The starting design is an 84-residue minibinder, two helices joined by a short loop, directed at an ESAT-6-like protein from Nocardia.

Target sequence: MPFHADAEQLANFVREMQDKHDAIGRMITNAHNHATTLQGPAFQGGAGTAFQNTFEQFLTSANKMNEALMQNSQNLQSAGKKYAEMEETNLSTLNQQSNSLNWA

Starting design: NEERLEALEEDERLEELEESLEELIKIIRKILKELEKAEDGSDDPEDGEEVEELMELLEEAIEMIQEIIEEVKKQRKAIKKKAQ

Both binder helices lie along the largely helical target. Helix 1 runs from target Y83 past F58 to the loop at F43, and helix 2 returns from that loop past target H34 and M27 to F13. The contacts are mostly nonpolar, with scattered hydrogen bonds and salt bridges. All structures and outcomes here come from computation, and none has been measured in an assay. Each step mutates the working design, the best so far, which is replaced only when predicted binding improves.

## Step 1: Q75G

The mutation evaluated is Q75G, and the resulting binder is predicted to be looser than the working design. In helix 2, Q75 rests against target F13, which glycine hardly reaches. Binder I68 gains contact with target I24, but lost cover for the aromatic ring and glycine's poor helix propensity probably outweigh this.

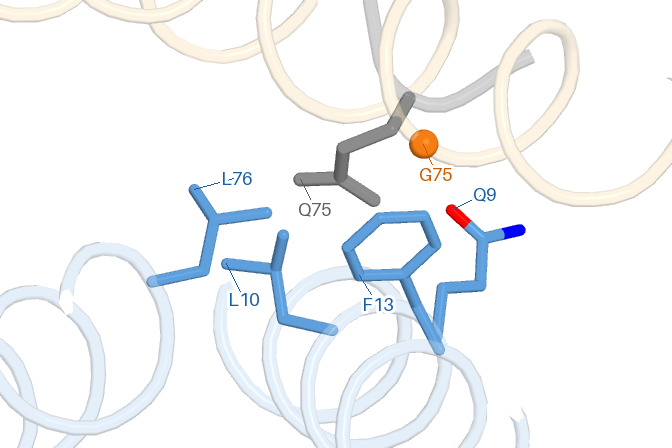
Q75G near target Q9, L10, F13 and L76, with the old side chain gray, the new one orange and target residues blue. The close-ups each come from a single predicted structure, whose polar contacts are dashed; the text counts only contacts that most of the models share.

## Step 2: K30R

Introducing K30R is expected to leave binding about the same. Arginine keeps this helix 1 position against target T54 and adds a hydrogen bond to target Q57. The bond brings no evident gain, perhaps because it competes with water, and lysine stays.

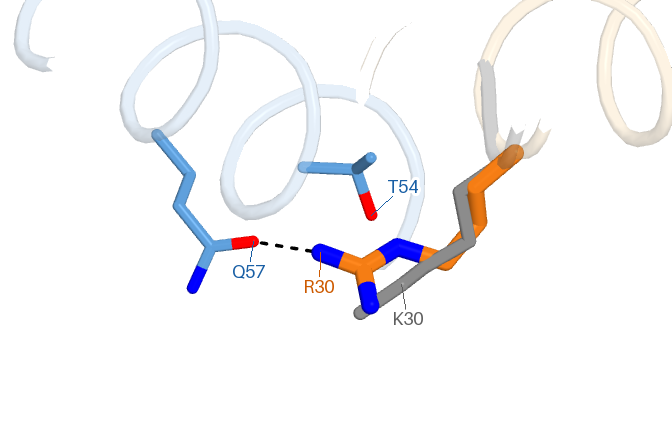
K30R beside target T54 and Q57.

## Step 3: E50Y

The E50Y variant's modelled grip on the target is looser than before. E50, early in helix 2, hydrogen-bonds to target H34 and T37, whereas tyrosine simply leans on target T37 and L38. The added nonpolar contact apparently does not repay the lost polar bonds.

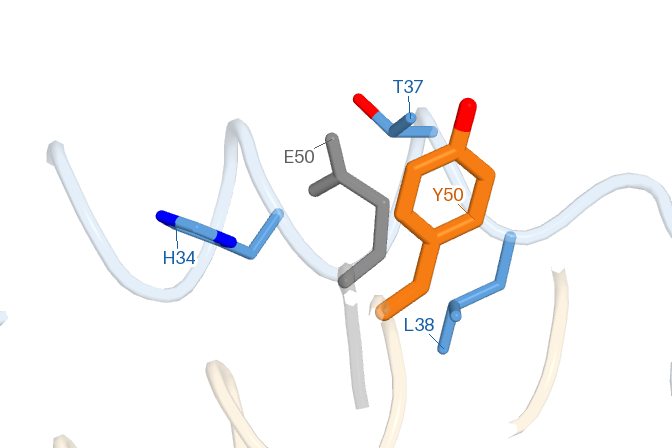
E50Y with target H34, T37 and L38.

## Step 4: E10Y and M64E

The variant with E10Y and M64E, modelled in complex with the target, is seemingly a weaker binder. In helix 1, Y10 retains contact with target L76 and adds A79. In helix 2, M64 lies against target K20, A23 and I24, while glutamate forms a salt bridge with K20 and touches M27. Binder L14 loses target N72 and L76, and binder I27 loses Q57. A charge may fit poorly in methionine's partly nonpolar site, but the two effects cannot be separated.

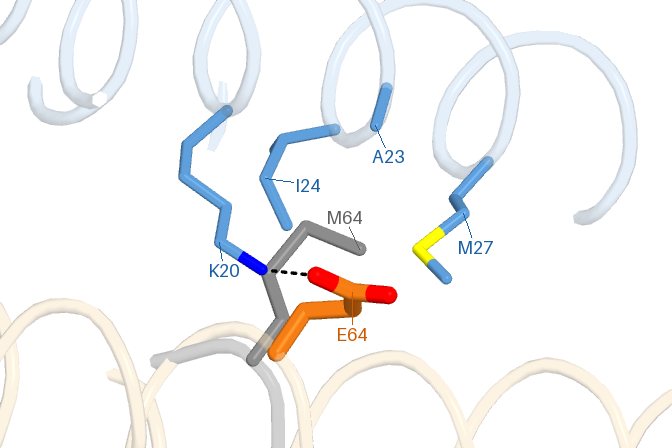
M64E among target K20, A23, I24 and M27.

## Step 5: D47Y

The binder bearing D47Y is predicted to engage the target much less tightly than the working design does. Near the start of helix 2, D47 contacts target L38 and hydrogen-bonds to the backbone of target G40. Tyrosine only grazes L38. Binder L35 also loses target F43, E50 its bond to T37, and L14 its contact with N72, suggesting that the small acidic residue helps seat the binder against the target loop.

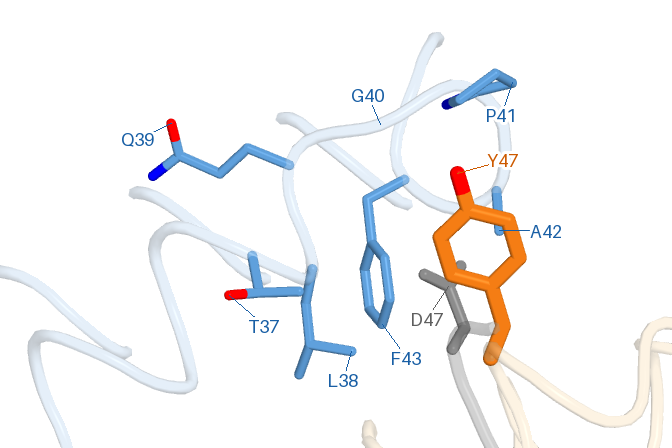
D47Y beside the target segment from T37 to F43.

## Step 6: V72A

Given V72A, the model would expect greatly diminished binding. V72 in helix 2 sits against target F13, and with alanine the binder cannot be placed reliably. There are no new contacts to interpret, though valine's branched side chain plausibly fills space beside the ring that a methyl group cannot.

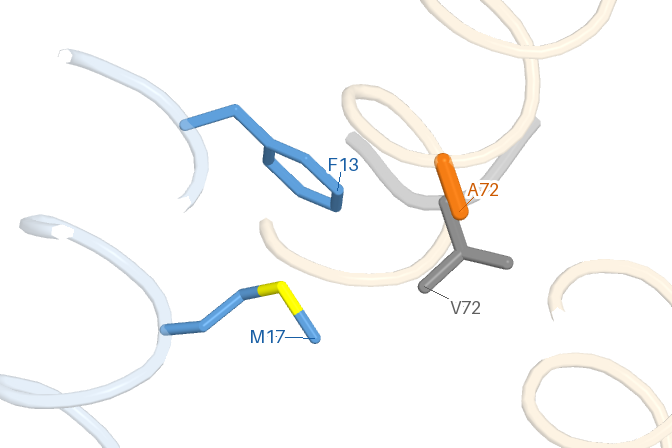
V72A near target F13 and M17.

## Step 7: E6V and L14Y

Here E6V and L14Y are evaluated together, and the resulting binder is predicted to be far looser than the working design. In helix 1, E6 forms a salt bridge with target K82, and L14 lies against target N72 and L76. The variant yields no dependable complex. Either the lost charge or the bulkier ring could be responsible.

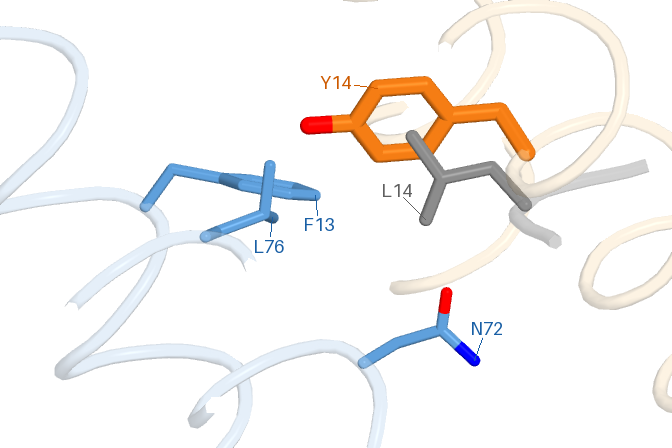
L14Y with target F13, N72 and L76.

## Step 8: L35A

Introducing L35A is predicted to lower binding. Late in helix 1, leucine spans target F43 and F51, but alanine reaches only F51. Neighbouring contacts shift: binder E50 and V51 pick up target L38, while E50 loses its bond to target T37 and binder L54 loses target A35. The aromatic pair seems to need a larger nonpolar partner.

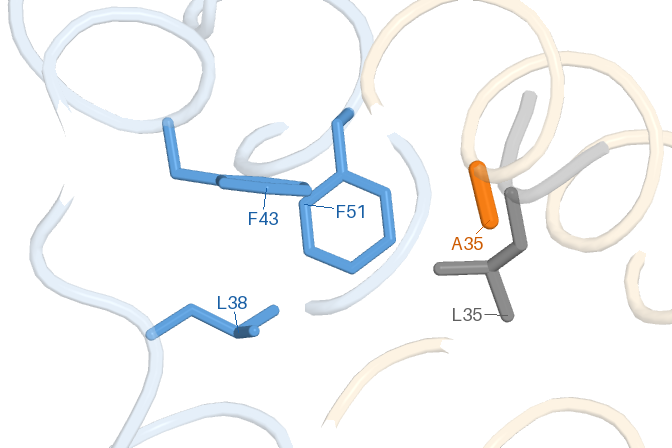
L35A among target L38, F43 and F51.

## Step 9: E71I and Q75N

With E71I and Q75N, the modelled grip on the target is much looser than before. Both original helix 2 residues touch target F13, and the variant's position on the target is too uncertain to read. The shorter replacements may cover the ring poorly, and both favor helices less, but neither is tested alone.

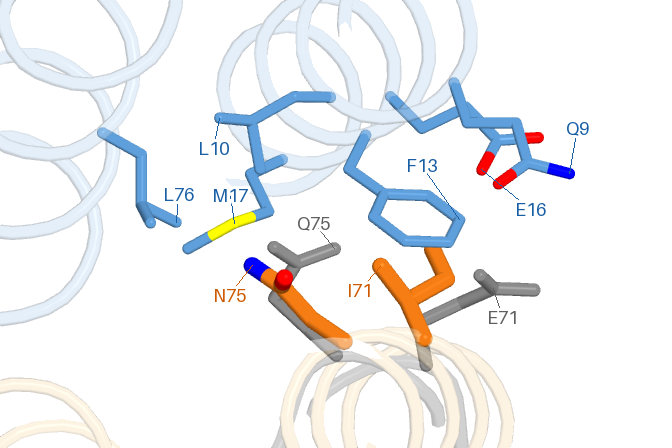
E71I and Q75N near target Q9, L10, F13, E16, M17 and L76.

## Step 10: L58A

The L58A variant, modelled with the target, is seemingly a far weaker binder. Binder L58 in helix 2 meets target F58, which L24, I27, I28 and I31 of helix 1 also surround. No reliable arrangement emerges with alanine. Shortening the leucine probably opens a cavity in this cluster and may also loosen the binder's own helix pairing.

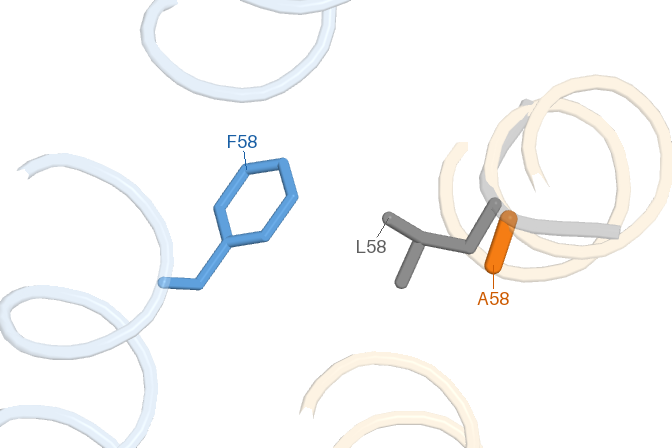
Binder mutation L58A beside target F58.

## Step 11: L14H and D44T

The binder bearing L14H and D44T is expected to engage the target less tightly than the working design does. H14 keeps target L76 but loses N72. In the binder's loop, D44 skims target G40, and threonine only skims G40 and P41. Binder E10, L17 and I31 lose target L76, A68 and T54, respectively. These helix 1 losses point toward the more polar histidine, although D44T cannot be excluded.

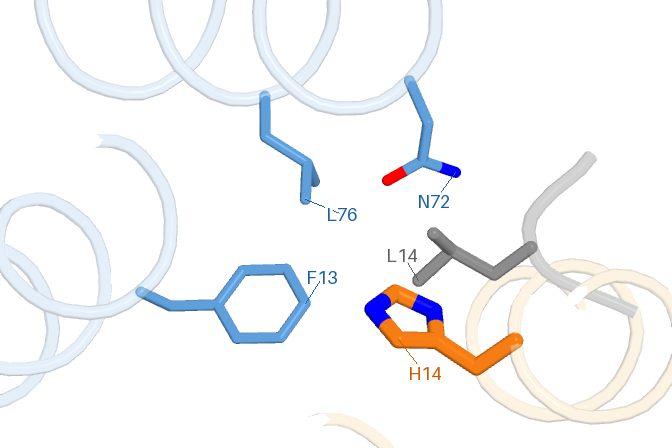
L14H with target F13, N72 and L76.

## Step 12: E10H

Given E10H, the model would expect improved binding. Glutamate at this helix 1 position touches target L76, and histidine contacts both N75 and L76. Binder E71 also gains target M17. A compact, polar ring may suit a surface where an amide adjoins a leucine. E10H is carried into the working design.

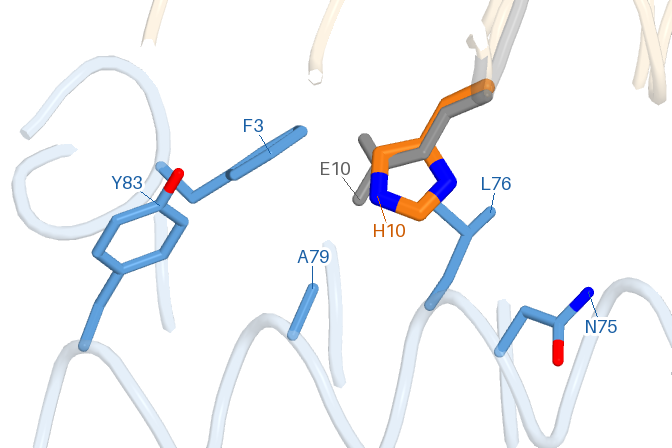
E10H near target F3, N75, L76, A79 and Y83.

## Step 13: I31V

The mutation evaluated is I31V, and the resulting binder is predicted to be about as tight as the working design. I31 in helix 1 contacts target T54, F55 and F58, and valine exchanges F58 for F51. Binder V51 gains target L38, while D47 loses a bond that the working design makes to the backbone of target Q39. Either branched side chain appears to suit this aromatic patch, and isoleucine is retained.

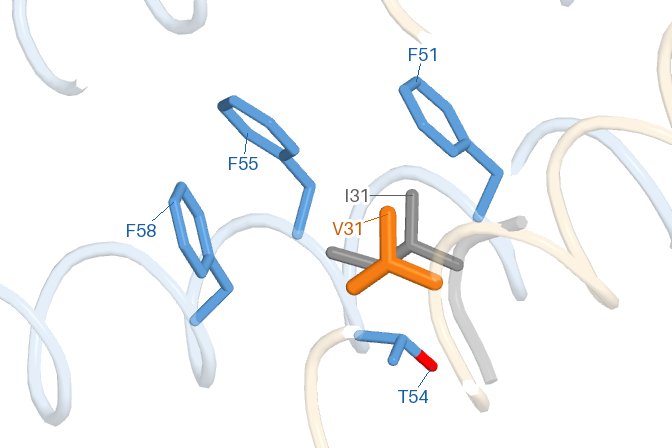
I31V among target F51, T54, F55 and F58.

## Step 14: E3I and L24R

Introducing E3I and L24R is predicted to lower binding sharply. At the tip of helix 1, E3 now only brushes target P2 and Y83, and isoleucine contacts target M86. Mid-helix, L24 nestles among target F58, S61, A62 and M65. Arginine keeps S61 and M65 and bonds to the S61 backbone, but loses F58 and A62. Binder I27 loses target Q57, and K30 and E34 lose T54. A long, charged residue in this central site is the likelier cause, though it is not isolated.

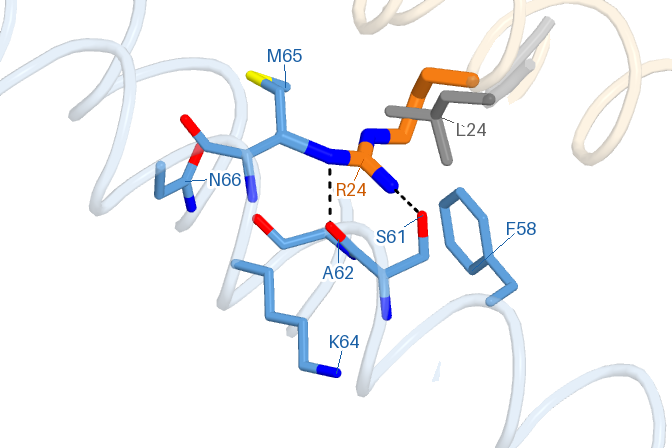
L24R with target F58, S61, A62, K64, M65 and N66.

## Step 15: L14E and D47S

With L14E and D47S, the modelled grip on the target is far looser than before. E14 makes only glancing contact with target F13, N72 and L76. S47 has no lasting target contact, giving up aspartate's hold on L38 and the backbone of Q39 and G40. Binder H10 also loses target N75, and I27 loses Q57. Widely separated sites are disturbed, so both mutations may contribute.

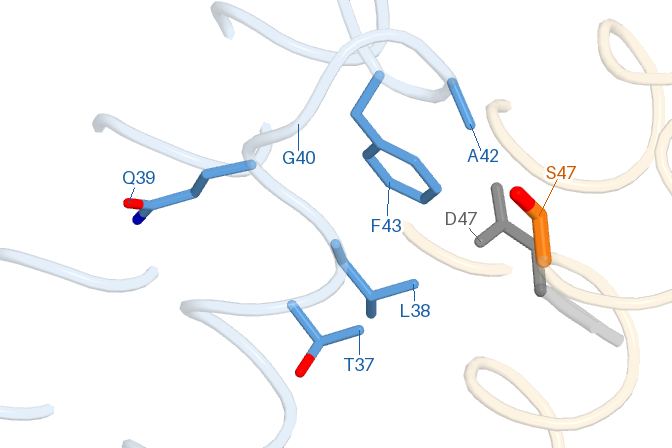
D47S beside target T37, L38, Q39, G40, A42 and F43.

## Step 16: M64L

The M64L variant, modelled in complex with the target, is seemingly a weaker binder. In the working design, M64 of helix 2 contacts target A23 and I24, whereas leucine contacts K20 and I24. This small shift does not clearly explain the outcome. Methionine's flexible, unbranched chain may simply fit better.

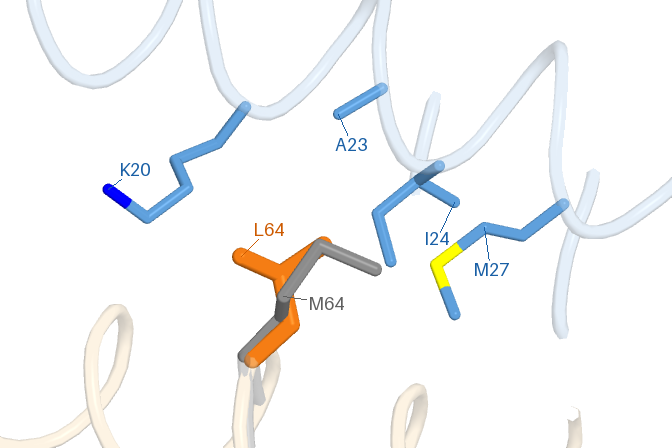
M64L among target K20, A23, I24 and M27.

## Step 17: L24Y and E34A

The binder bearing L24Y and E34A is predicted to engage the target far less tightly than the working design does. In helix 1, Y24 keeps leucine's partners, target F58, S61, A62 and M65. A34 gives up glutamate's contact and hydrogen bond with target T54 and scarcely reaches F51. Crowding by tyrosine or the lost contact with T54 could matter, but the contacts do not settle which.

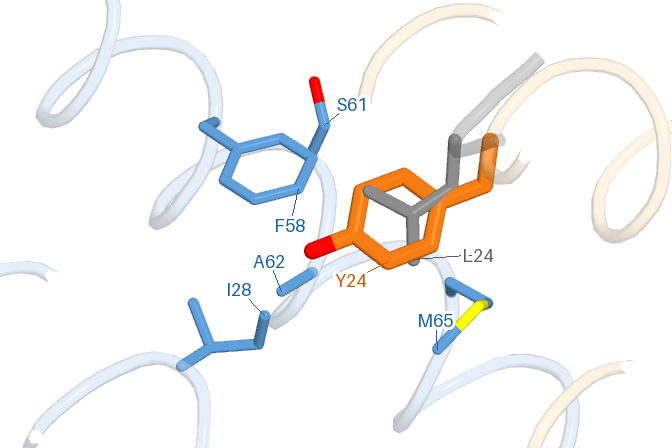
L24Y with target I28, F58, S61, A62 and M65.

## Step 18: E34L and D47E

Given E34L and D47E, the model would expect improved binding. L34 forgoes the hydrogen bond to target T54 but lies against both T54 and A50, whose methyl groups suit a nonpolar partner. E47 preserves the contact with target L38 and the bonds to the backbone of Q39 and G40, and its longer chain also reaches F43. Binder V51 gains target L38. Neither mutation can be credited alone, and both enter the working design.

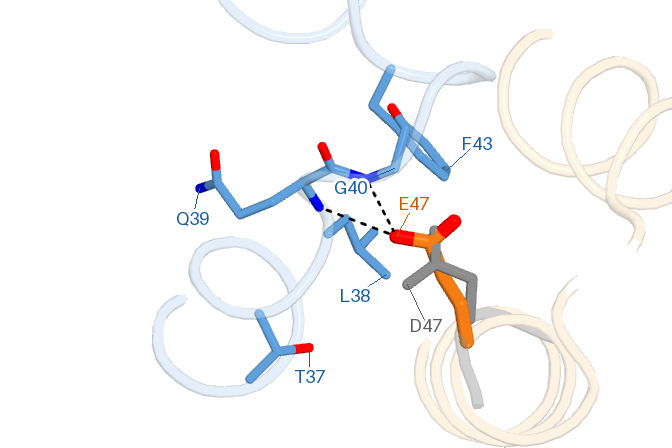
D47E beside target T37, L38, Q39, G40 and F43.

## Step 19: E47V

The mutation evaluated is E47V, and the resulting binder is predicted to be far looser than the working design. Valine touches target P41 and A42 but loses L38, F43 and the backbone bonds. Binder V51 also loses target F43, and new contacts from E50 and L54 to target L38 do not compensate. As the tyrosine and serine variants also suggest, this loop seems to favor a carboxylate that can accept backbone hydrogen bonds. Glutamate stays.

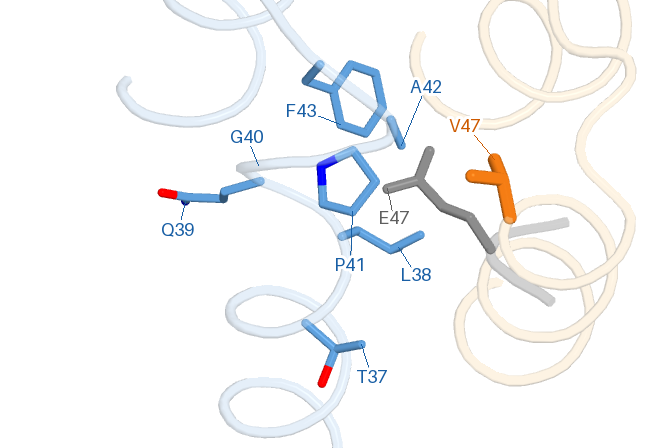
E47V beside the target segment from T37 to F43.

## The final design and the target's preferences

The best design carries E10H, E34L and D47E. It is predicted to bind far better than the starting design, and its interface is modelled with confidence.

Final design: NEERLEALEHDERLEELEESLEELIKIIRKILKLLEKAEDGSDDPEEGEEVEELMELLEEAIEMIQEIIEEVKKQRKAIKKKAQ

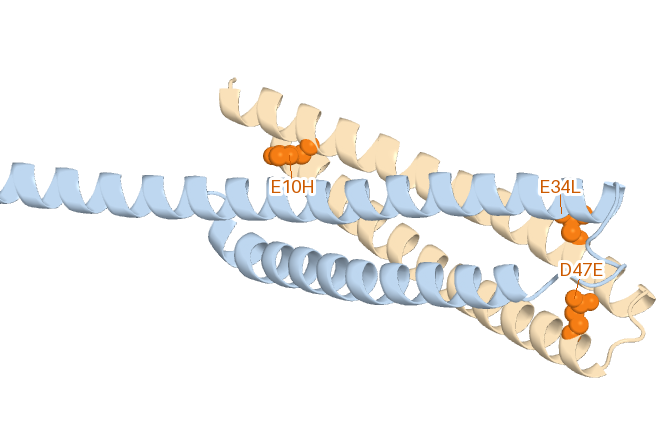
The whole final complex, with the target pale blue, the binder pale orange and side chains that differ from the start as orange spheres.

The predictions favor full-sized nonpolar side chains against the target's phenylalanines: binder L58 at target F58, L35 at F43 and F51, and V72 at F13, with Q75 alongside. Alanine at 35, 58 or 72, or glycine at 75, weakens predicted binding. Binder position 31 accepts isoleucine or valine, and 64 prefers methionine to leucine. Leucines at 14 and 24 appear worth keeping, although their aromatic, polar and charged replacements were all tested alongside other mutations.

Among polar contacts, the predictions favor an acidic residue at binder position 47, bonded to the backbone of target Q39 and G40, and disfavor tyrosine or valine there. The best modelled combination is glutamate at 47 with leucine at 34. Histidine is favored at 10, against target N75 and L76, and glutamate over tyrosine at 50, beside target H34, while lysine and arginine serve about equally at 30. The main things to avoid, on these predictions, are shrinking side chains that cover the aromatic patches and trading the hydrogen bonds at 47 and 50 for nonpolar contact.